# Side-chain replacements in an antibody Fv against an ArsR-type protein

The target is an HTH arsR-type domain-containing protein from the Terrabacteria group.

Target sequence: MLNDNLFEVLAEPNRRTILDYLRVKECTVGEMVDLMQLSQPGVSKHLRILREAGLVSLRKEAQRHVYSLNAKPLEEIHDWLMPYRQFWTNKLDHLERLLDEDETP

Starting Fv, numbered sequentially along each chain: VH: QVQLVQSGAEVKKPGASVKVSCKASGYNFKYYIMNWMRQAPGQGLEWMGWIFALRNVTKYADKFQGRVTFTLDTSISTAYMELSRLRSDDTAVYYCARGASNYDPGDYWGQGTLVTVSS VL: DVVMTQSPLSLPVTLGQPASISCRSSQSLLSSNVSTYLHWYLQKPGQSPQLLIYKISNRASGVPDRFSGSGSGTDFTLKISRVEAEDVGVYYCMQDSFTGSTFGQGTKLEIK

This is the structural model for those sequences.
């Protein structure tokens, strides 16, 4: 089921940027701070919001806390988007069909 | 199928610059990091840095900082590496690579571009 | 910079026998400020490098299960349970992070 909170979480550009980096590699808070050039409290707040939304996971690895992407909630957005794909992949085919045929759906 | 196709071999004199291109196909180019490596004749691999197309962010290895520039043309899915103030020890095969990650274990390398720097 | 040291640098092996390649980092890849991955690559003669093992122990697509990786901290190992003729080439370990990446010197595997 699509969760409206997920869209609110993803509306923030900094949270999308964090997810883009975590898609590539897992990161500590320190690495994320360096990558984003934001304050550590700011990055930590975004990571907490992402974790509470289920979009990132935290694990302790030796002496460090590693954040990783949990992409499962994004599957719901993907599933919601899939019916829309036909409107941008078939746009020219649909227009061509209208020009050649007299039938409409 | 992911494919990375690099520009052809170059011969340069010391002090010149070289720009190697890497054209990507078979995936959404802007969402991935592109790495650059080189390999001098008979030597091992050396990492030069990466560029992240989506964020237009670069990281250069300290050895190349100030001499190397990575750029992109996302409209043609092409990455560029420019190395300036060339020296004879810059003679190498240069590679682009979309490396492995936790979330995409594919690893794809260009065919390599030989750059020869000789007087 | 993290230095990756491979041994041996030259590895002659009889067909069908096991092979083992060691990779040691100059500092623990479990350090508190950097999340680092350890990968293994094979460069066959005349070819670009290709990924064998990513994140210490995961085989890349199409890599036979006779290849395995293990290790932690500073010590990592690539094993080939039964060397075949197609396994000839130079093997590289690589530590991989957002802050920088480093290759080992390479291990040349040859059939004797």
């Amino acid at each position: 089921m699509l969760n409206d909170n997920l869209f609110e979480v993803l509306a923030e550009p900094n949270r999308r940027t964090i997810l883009d980096y975590l898609r590539v590699k897992e990161c500590t808070v320190g690495e994320m701070v360096d990558l984003m050039q934001l304050s550590q409290p700011g990055v930590s707040k975004h990571l907490r919001i992402l974790r509470e939304a289920g979009l990132v996971s935290l694990r302790k690895e030796a002496q460090r806390h590693v954040y990783s992407l949990n992409a499962k909630p994004l599957e719901e957005i993907h599933d919601w988007l899939m019916p829309y794909r036909q409107f941008w992949t078939n746009k020219l085919d649909h227009l061509e069909r209208l020009l050649d045929e007299d039938e409409t759906p | 199928q992911v494919q990375l196709v690099q520009s052809g071999a170059e011969v340069k004199k010391p002090g010149a610059s070289v720009k190697v291109s890497c054209k990507a196909s078979g995936y959404n180019f802007k969402y991935y990091i592109m790495n650059w490596m080189r390999q001098a004749p008979g030597q091992g691999l050396e990492w030069m840095g990466w560029i992240f197309a989506l964020r237009n962010v670069t990281k250069y290895a300290d050895k190349f900082q100030g001499r190397v520039t990575f750029t992109l043309d996302t409209s043609i899915s092409t990455a560029y590496m420019e190395l300036s103030r060339l020296r004879s020890d810059d003679t190498a095969v240069y590679y682009c690579a979309r490396g492995a990650s936790n979330y995409d274990p594919g690893d794809y390398w260009g065919q390599g571009t030989l750059v020869t720097v000789s007087s | 910079d993290v230095v990756m040291t491979q041994s041996p640098l030259s590895l002659p092996v009889t067909l069908g026998q096991p092979a083992s390649i060691s990779c040691r980092s100059s500092q623990s890849l479990l350090s508190s400020n950097v999340s680092t991955y350890l990968h293994w690559y094979l460069q066959k003669p005349g070819q670009s490098p290709q990924l064998l093992i990513y994140k210490i122990s995961n085989r890349a697509s199409g890599v036979p299960d006779r290849f395995s990786g293990s290790g932690s901290g500073t010590d990592f190992t690539l094993k080939i349970s039964r060397v075949e003729a197609e396994d000839v080439g130079v093997y590289y370990c690589m530590q991989d992070s957002f802050t920088g990446s480093t290759f080992g010197q390479g291990t040349k595997l040859e059939i004797k």

All structures and outcomes described here are computed predictions, not experimental measurements.

## Light CDR1 and the heavy-chain loops

For the variant combining light Val34 to Arg and light Ser35 to Asp, the predicted strength of binding shrinks. In the parent, the Val34 backbone hydrogen-bonds to target Arg64, while Ser35 bonds to target Glu26 and Glu31. The variant cannot be placed reliably, perhaps because each new charge would sit near a like charge on the target.

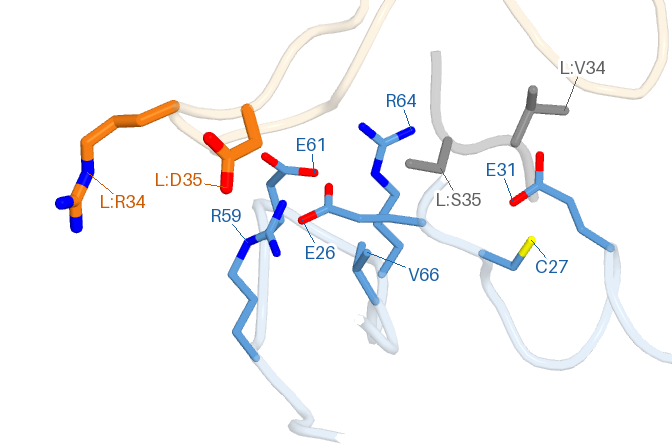
Light Val34 to Arg and Ser35 to Asp, overlaid on the parent's pose near target Glu26, Glu31 and Arg64, with old side chains gray, new ones orange and target residues blue. These views use one predicted model apiece and draw its polar contacts as dashes; only those that persist from model to model count as bonds in the text.

With heavy Trp50 to Ser and light Ser31 to Gln, the computed binding outlook is strongly negative. Trp50 rests against target Leu35, whereas Ser31 only grazes target Arg64. Losing the large ring is a plausible cause, but no dependable structure emerges and neither replacement is tested alone.

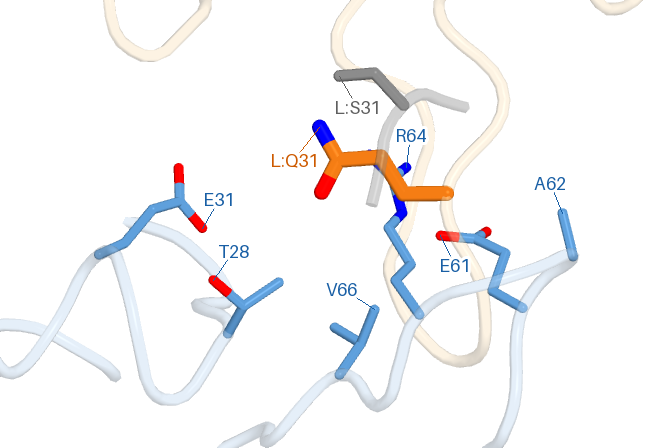
Light Ser31 to Gln, overlaid on the parent's pose near target Glu61 and Arg64.

The light Leu30 to Asp variant is predicted to associate about as readily as the parent, which is retained. Either side chain only skims target Glu61 and Arg64, with Asp also brushing target Ala62. So peripheral a position can apparently tolerate a charge.

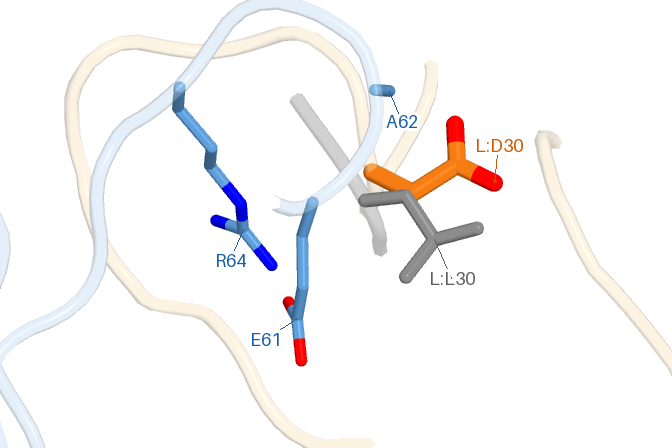
Light Leu30 to Asp beside target Glu61, Ala62 and Arg64.

As a result of light Leu30 to Tyr, Asn33 to Phe and Tyr37 to Pro, predicted affinity decreases sharply. Tyr37 normally lies against target Lys25 and Glu26 and bonds to the latter's backbone, while the Asn33 backbone bonds to target Thr28. Proline lacks the ring hydroxyl and may distort the loop, though the variant's binding mode is unresolved.

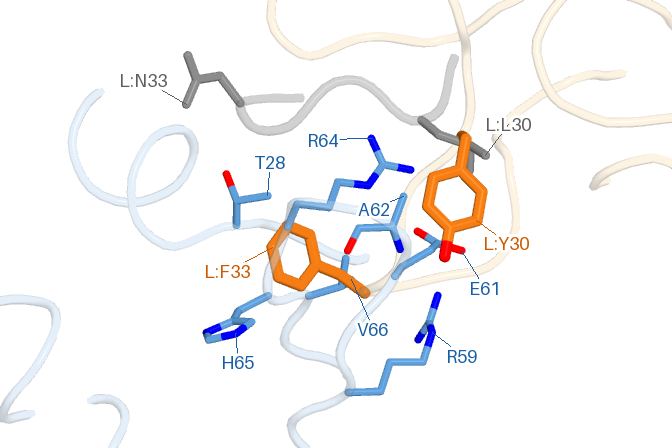
Light Leu30 to Tyr and Asn33 to Phe, overlaid on the parent's pose near target Thr28, Glu61 and Arg64.

For heavy Ser101 to Tyr with light Asn33 to Leu, the modelled strength of binding shrinks greatly. Ser101 touches target Val24, where a ring might cause crowding, and Leu33 would bring a nonpolar group near target Thr28. Without a trustworthy structure, both explanations remain tentative.

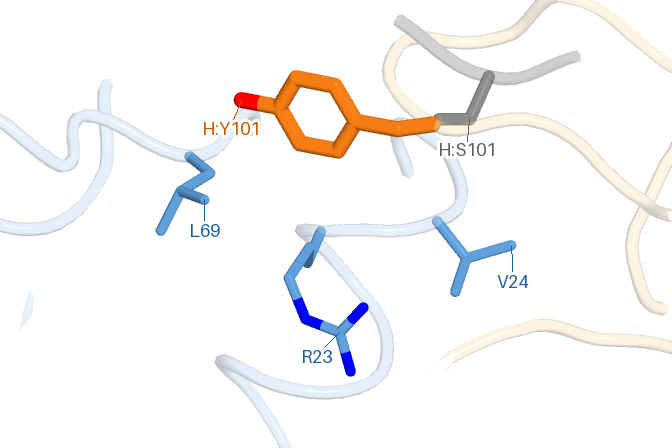
Heavy Ser101 to Tyr beside target Arg23, Val24 and Leu69.

## Heavy CDR2 and the light-chain loops

With heavy Arg55 to Tyr, the predicted binding outlook is positive, and this variant becomes the parent. Arginine hydrogen-bonds to target Thr17 and forms a salt bridge with target Asp20. Tyrosine lies against both and hydrogen-bonds to Asp20, suggesting that this helix face suits a polar-tipped ring better than a flexible cation.

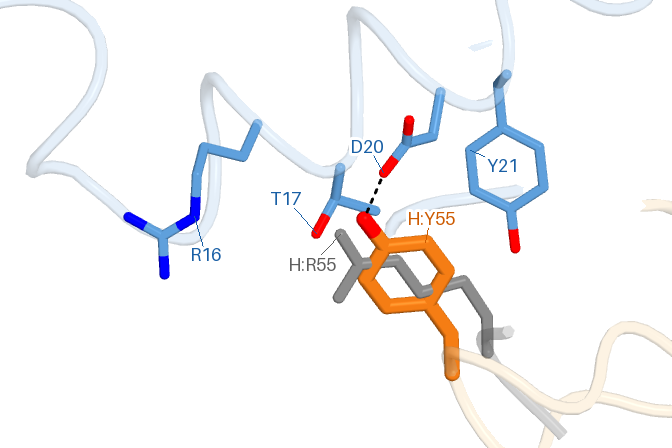
Heavy Arg55 to Tyr beside target Thr17 and Asp20.

The light Phe98 to Leu variant is expected to associate less readily than the parent. Phenylalanine covers a largely nonpolar patch formed by target Tyr21, Val24, Lys25, Cys27 and Leu35. Leucine no longer reaches Val24 or Cys27, so hydrophobicity without the ring's breadth seems insufficient.

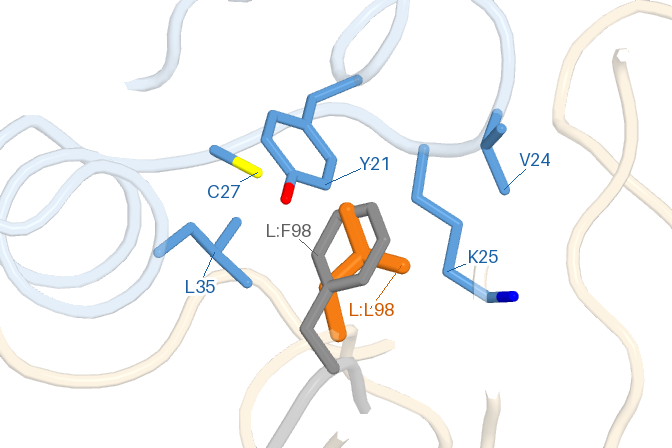
Light Phe98 to Leu among target Tyr21, Val24, Lys25, Cys27 and Leu35.

As a result of light Ser35 to Asn and Phe98 to Glu, computed affinity decreases steeply. No reliable complex is obtained. A carboxylate would probably be costly to bury in the nonpolar patch, and Asn35 may also disturb the bonds to target Glu26 and Glu31.

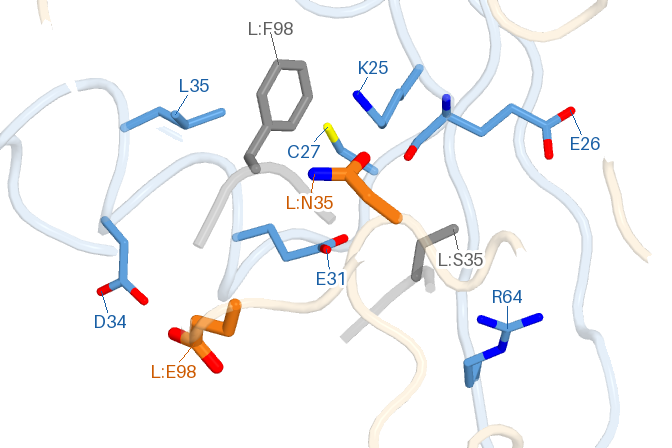
Light Ser35 to Asn and Phe98 to Glu, overlaid on the parent's pose near target Glu26, Glu31 and Leu35.

For light Ser32 to Lys, Ser35 to Thr and Phe98 to Trp, the predicted strength of binding grows, and all three are carried forward. Trp98 keeps the phenylalanine's contacts, reaches target Glu31 and hydrogen-bonds to the backbone of target Glu26. Thr35 also bonds to Glu26 but gives up the bond to Glu31, while Lys32 leaves target Gln63 to brush Glu61. The Fv shifts, letting light Asn33 bond to target Lys60 and Glu61 and light Val34 meet target Val66. The larger ring is an attractive explanation, but its contribution is not isolated.

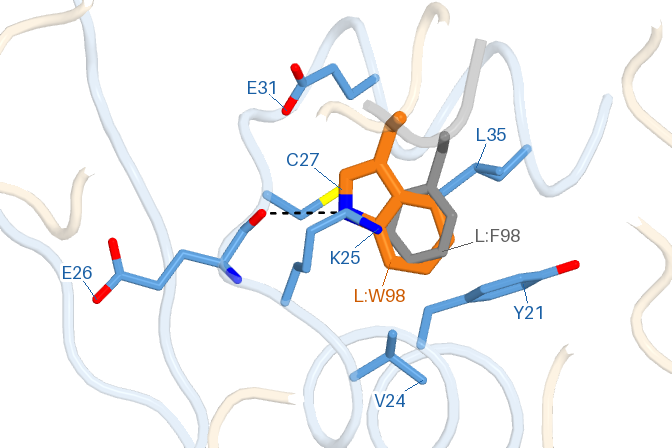
Light Phe98 to Trp among target Tyr21, Glu26, Glu31 and Leu35.

With heavy Phe52 to Trp and light Trp98 to Asn, the modelled outlook is strongly negative. The binding mode becomes uncertain. Asparagine is presumably too small and polar to replace the indole, and added bulk at heavy position 52 may fit poorly against target Asp20 and Tyr21.

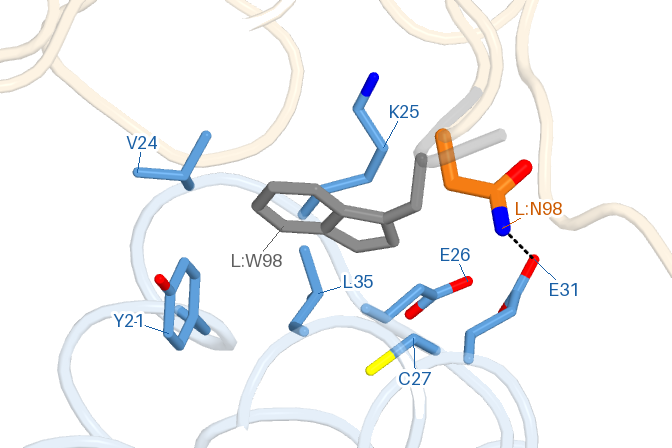
Light Trp98 to Asn near target Tyr21, Lys25 and Leu35.

## The CDR3 loops and their surroundings

The variant with heavy Tyr103 to Pro and light Trp98 to Leu is predicted to associate far less readily than the parent. Proline loses the tyrosine's faint contacts with target Arg23 and Leu69, and leucine retains only target Lys25. The Fv also moves, releasing target Lys60, Glu61 and Val66, and new contacts elsewhere apparently fail to compensate.

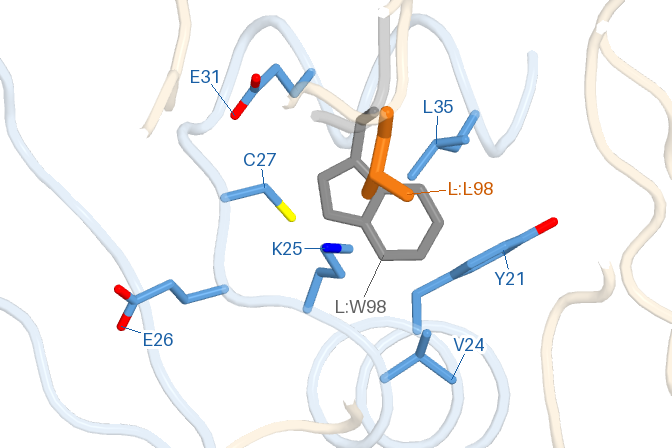
Light Trp98 to Leu near target Val24, Lys25 and Cys27.

As a result of heavy Tyr31 to Glu, heavy Asn102 to Gly and light Asn33 to Gln, expected affinity decreases. The heavy positions keep their backbone bonds to target Arg23 and Val24. Gln33, however, loses the bonds to target Arg59, Lys60 and Glu61, and light Thr35 loses those to target Glu26, which tentatively implicates the light loop.

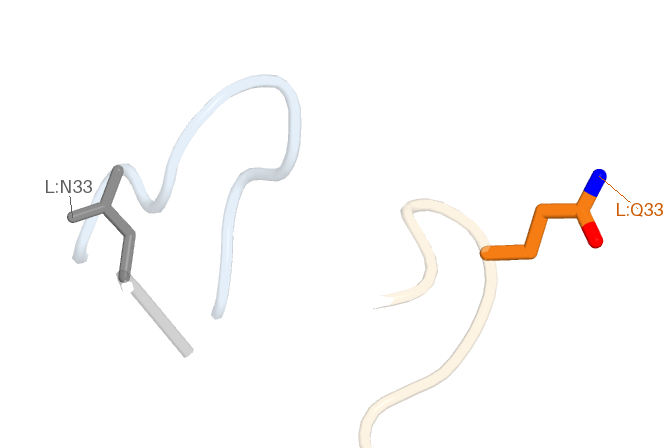
Light Asn33 to Gln, with the parent overlaid on the variant's pose.

For heavy Ser101 to Glu and Tyr103 to Trp, the computed strength of binding grows, making this variant the parent. Glu101 touches target Val24 as serine does, and heavy Asn102 now packs there too. Where tyrosine only grazes target Arg23, Trp103 lies against it and forms a hydrogen bond between their backbones. This closer fit may explain the gain, although either replacement could contribute.

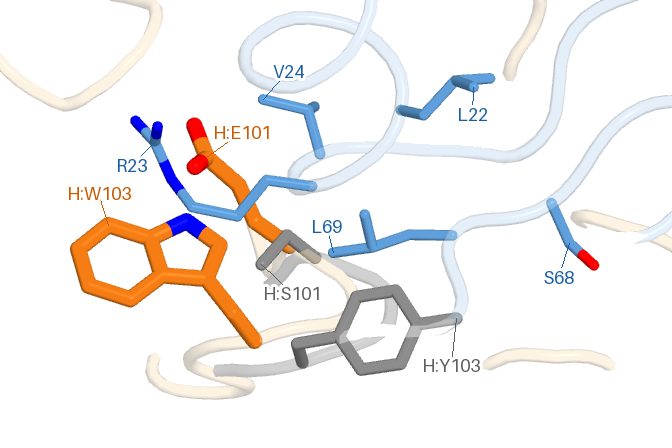
Heavy Ser101 to Glu and Tyr103 to Trp beside target Arg23, Val24 and Leu69.

With light Ser97 to Ala, the predicted outlook is strongly negative. Both residues scarcely reach target Lys25. Elsewhere, heavy Asn102 loses its packing against target Val24 and light Val34 leaves target Val66, while new polar contacts appear. These changes do not readily explain so large an effect.

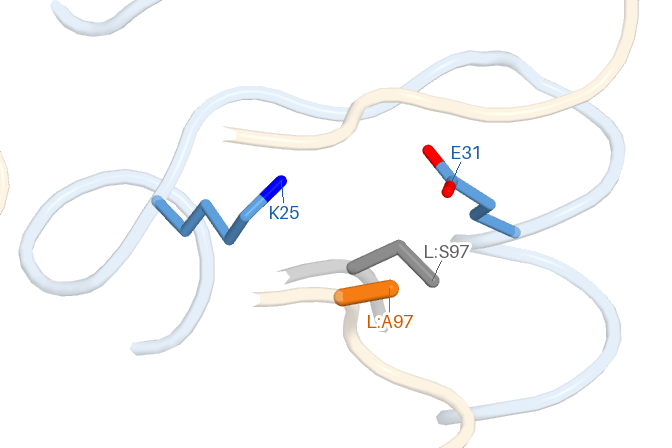
Light Ser97 to Ala near target Lys25 and Glu31.

The variant with heavy Trp103 to Glu, light Leu30 to Gln and light Ser97 to Trp is expected to associate far less readily than the parent. Glu103 gives up the packing and backbone bond at target Arg23, while both light positions remain marginal contacts. Given the sensitivity of light position 97, the loss cannot be assigned to the heavy chain alone.

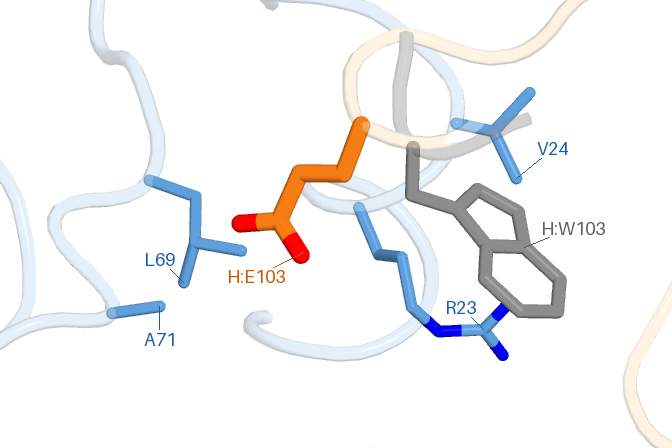
Heavy Trp103 to Glu near target Arg23, Val24 and Leu69.

As a result of light Leu29 to Asp, Thr35 to Arg and Trp98 to His, modelled affinity decreases greatly. No convincing complex is found. In the parent, Leu29 has no stable target contact and Thr35 now only skirts target Glu26 and Arg59. The smaller, more polar histidine probably covers the nonpolar patch poorly, though the new charges may also interfere.

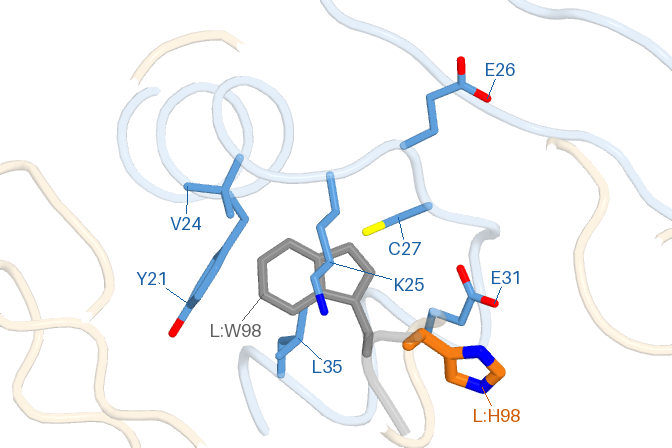
Light Trp98 to His near target Tyr21, Glu26 and Leu35.

For heavy Tyr55 to His, heavy Trp103 to Pro and light Trp98 to Leu, the predicted strength of binding shrinks sharply. His55 still engages target Thr17 and Asp20, but Pro103 loses target Arg23, and Leu98 loses target Val24, Glu26, Cys27 and Glu31. Removal of the tryptophans is thus the likelier cause.

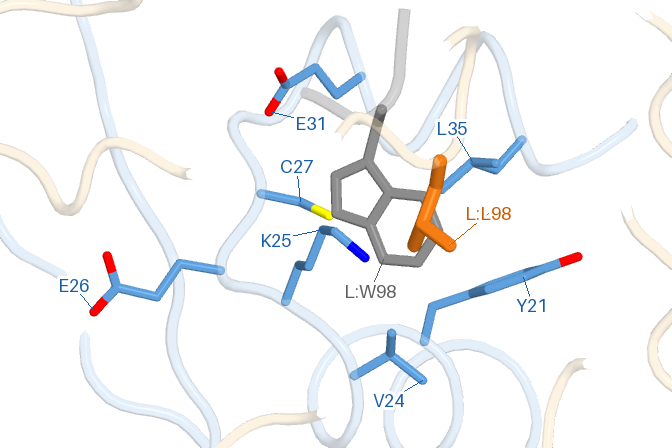
Light Trp98 to Leu beside target Tyr21, Lys25 and Leu35.

## The interface as a whole

The best design carries heavy Tyr55, Glu101 and Trp103 with light Lys32, Thr35 and Trp98, and is predicted to bind far better than the starting Fv.

Final sequence: VH: QVQLVQSGAEVKKPGASVKVSCKASGYNFKYYIMNWMRQAPGQGLEWMGWIFALYNVTKYADKFQGRVTFTLDTSISTAYMELSRLRSDDTAVYYCARGAENWDPGDYWGQGTLVTVSS VL: DVVMTQSPLSLPVTLGQPASISCRSSQSLLSKNVTTYLHWYLQKPGQSPQLLIYKISNRASGVPDRFSGSGSGTDFTLKISRVEAEDVGVYYCMQDSWTGSTFGQGTKLEIK

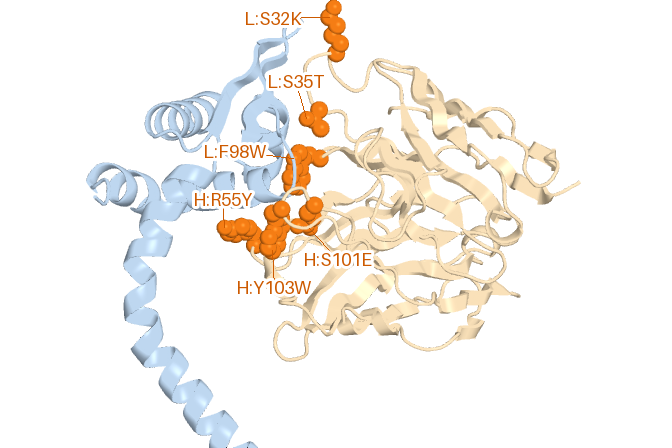
The final complex, with the target pale blue, the binder pale orange and side chains that differ from the start as orange spheres.

The predictions favor aromatic side chains along the target's helix and loop from Thr17 to Cys27. Light position 98 does best with a broad ring, with tryptophan covering the patch around target Tyr21, Val24 and Leu35 and bonding to the Glu26 backbone. Heavy position 55 favors tyrosine against target Thr17 and Asp20, and heavy Trp103, introduced together with Glu101, suits target Arg23. Supporting contacts come from heavy Trp50 on target Leu35, heavy Phe52 on target Tyr21, light Tyr37 on target Glu26, and the salt bridge from light Asp96 to target Lys25.

The predictions disfavor leucine at light position 98 and alanine in place of light Ser97, despite that serine's slight contact. Combined replacements argue less directly against smaller polar residues at light position 98, charges at light positions 34 and 35, and removing the aromatic rings at heavy positions 50 and 103 or light position 37.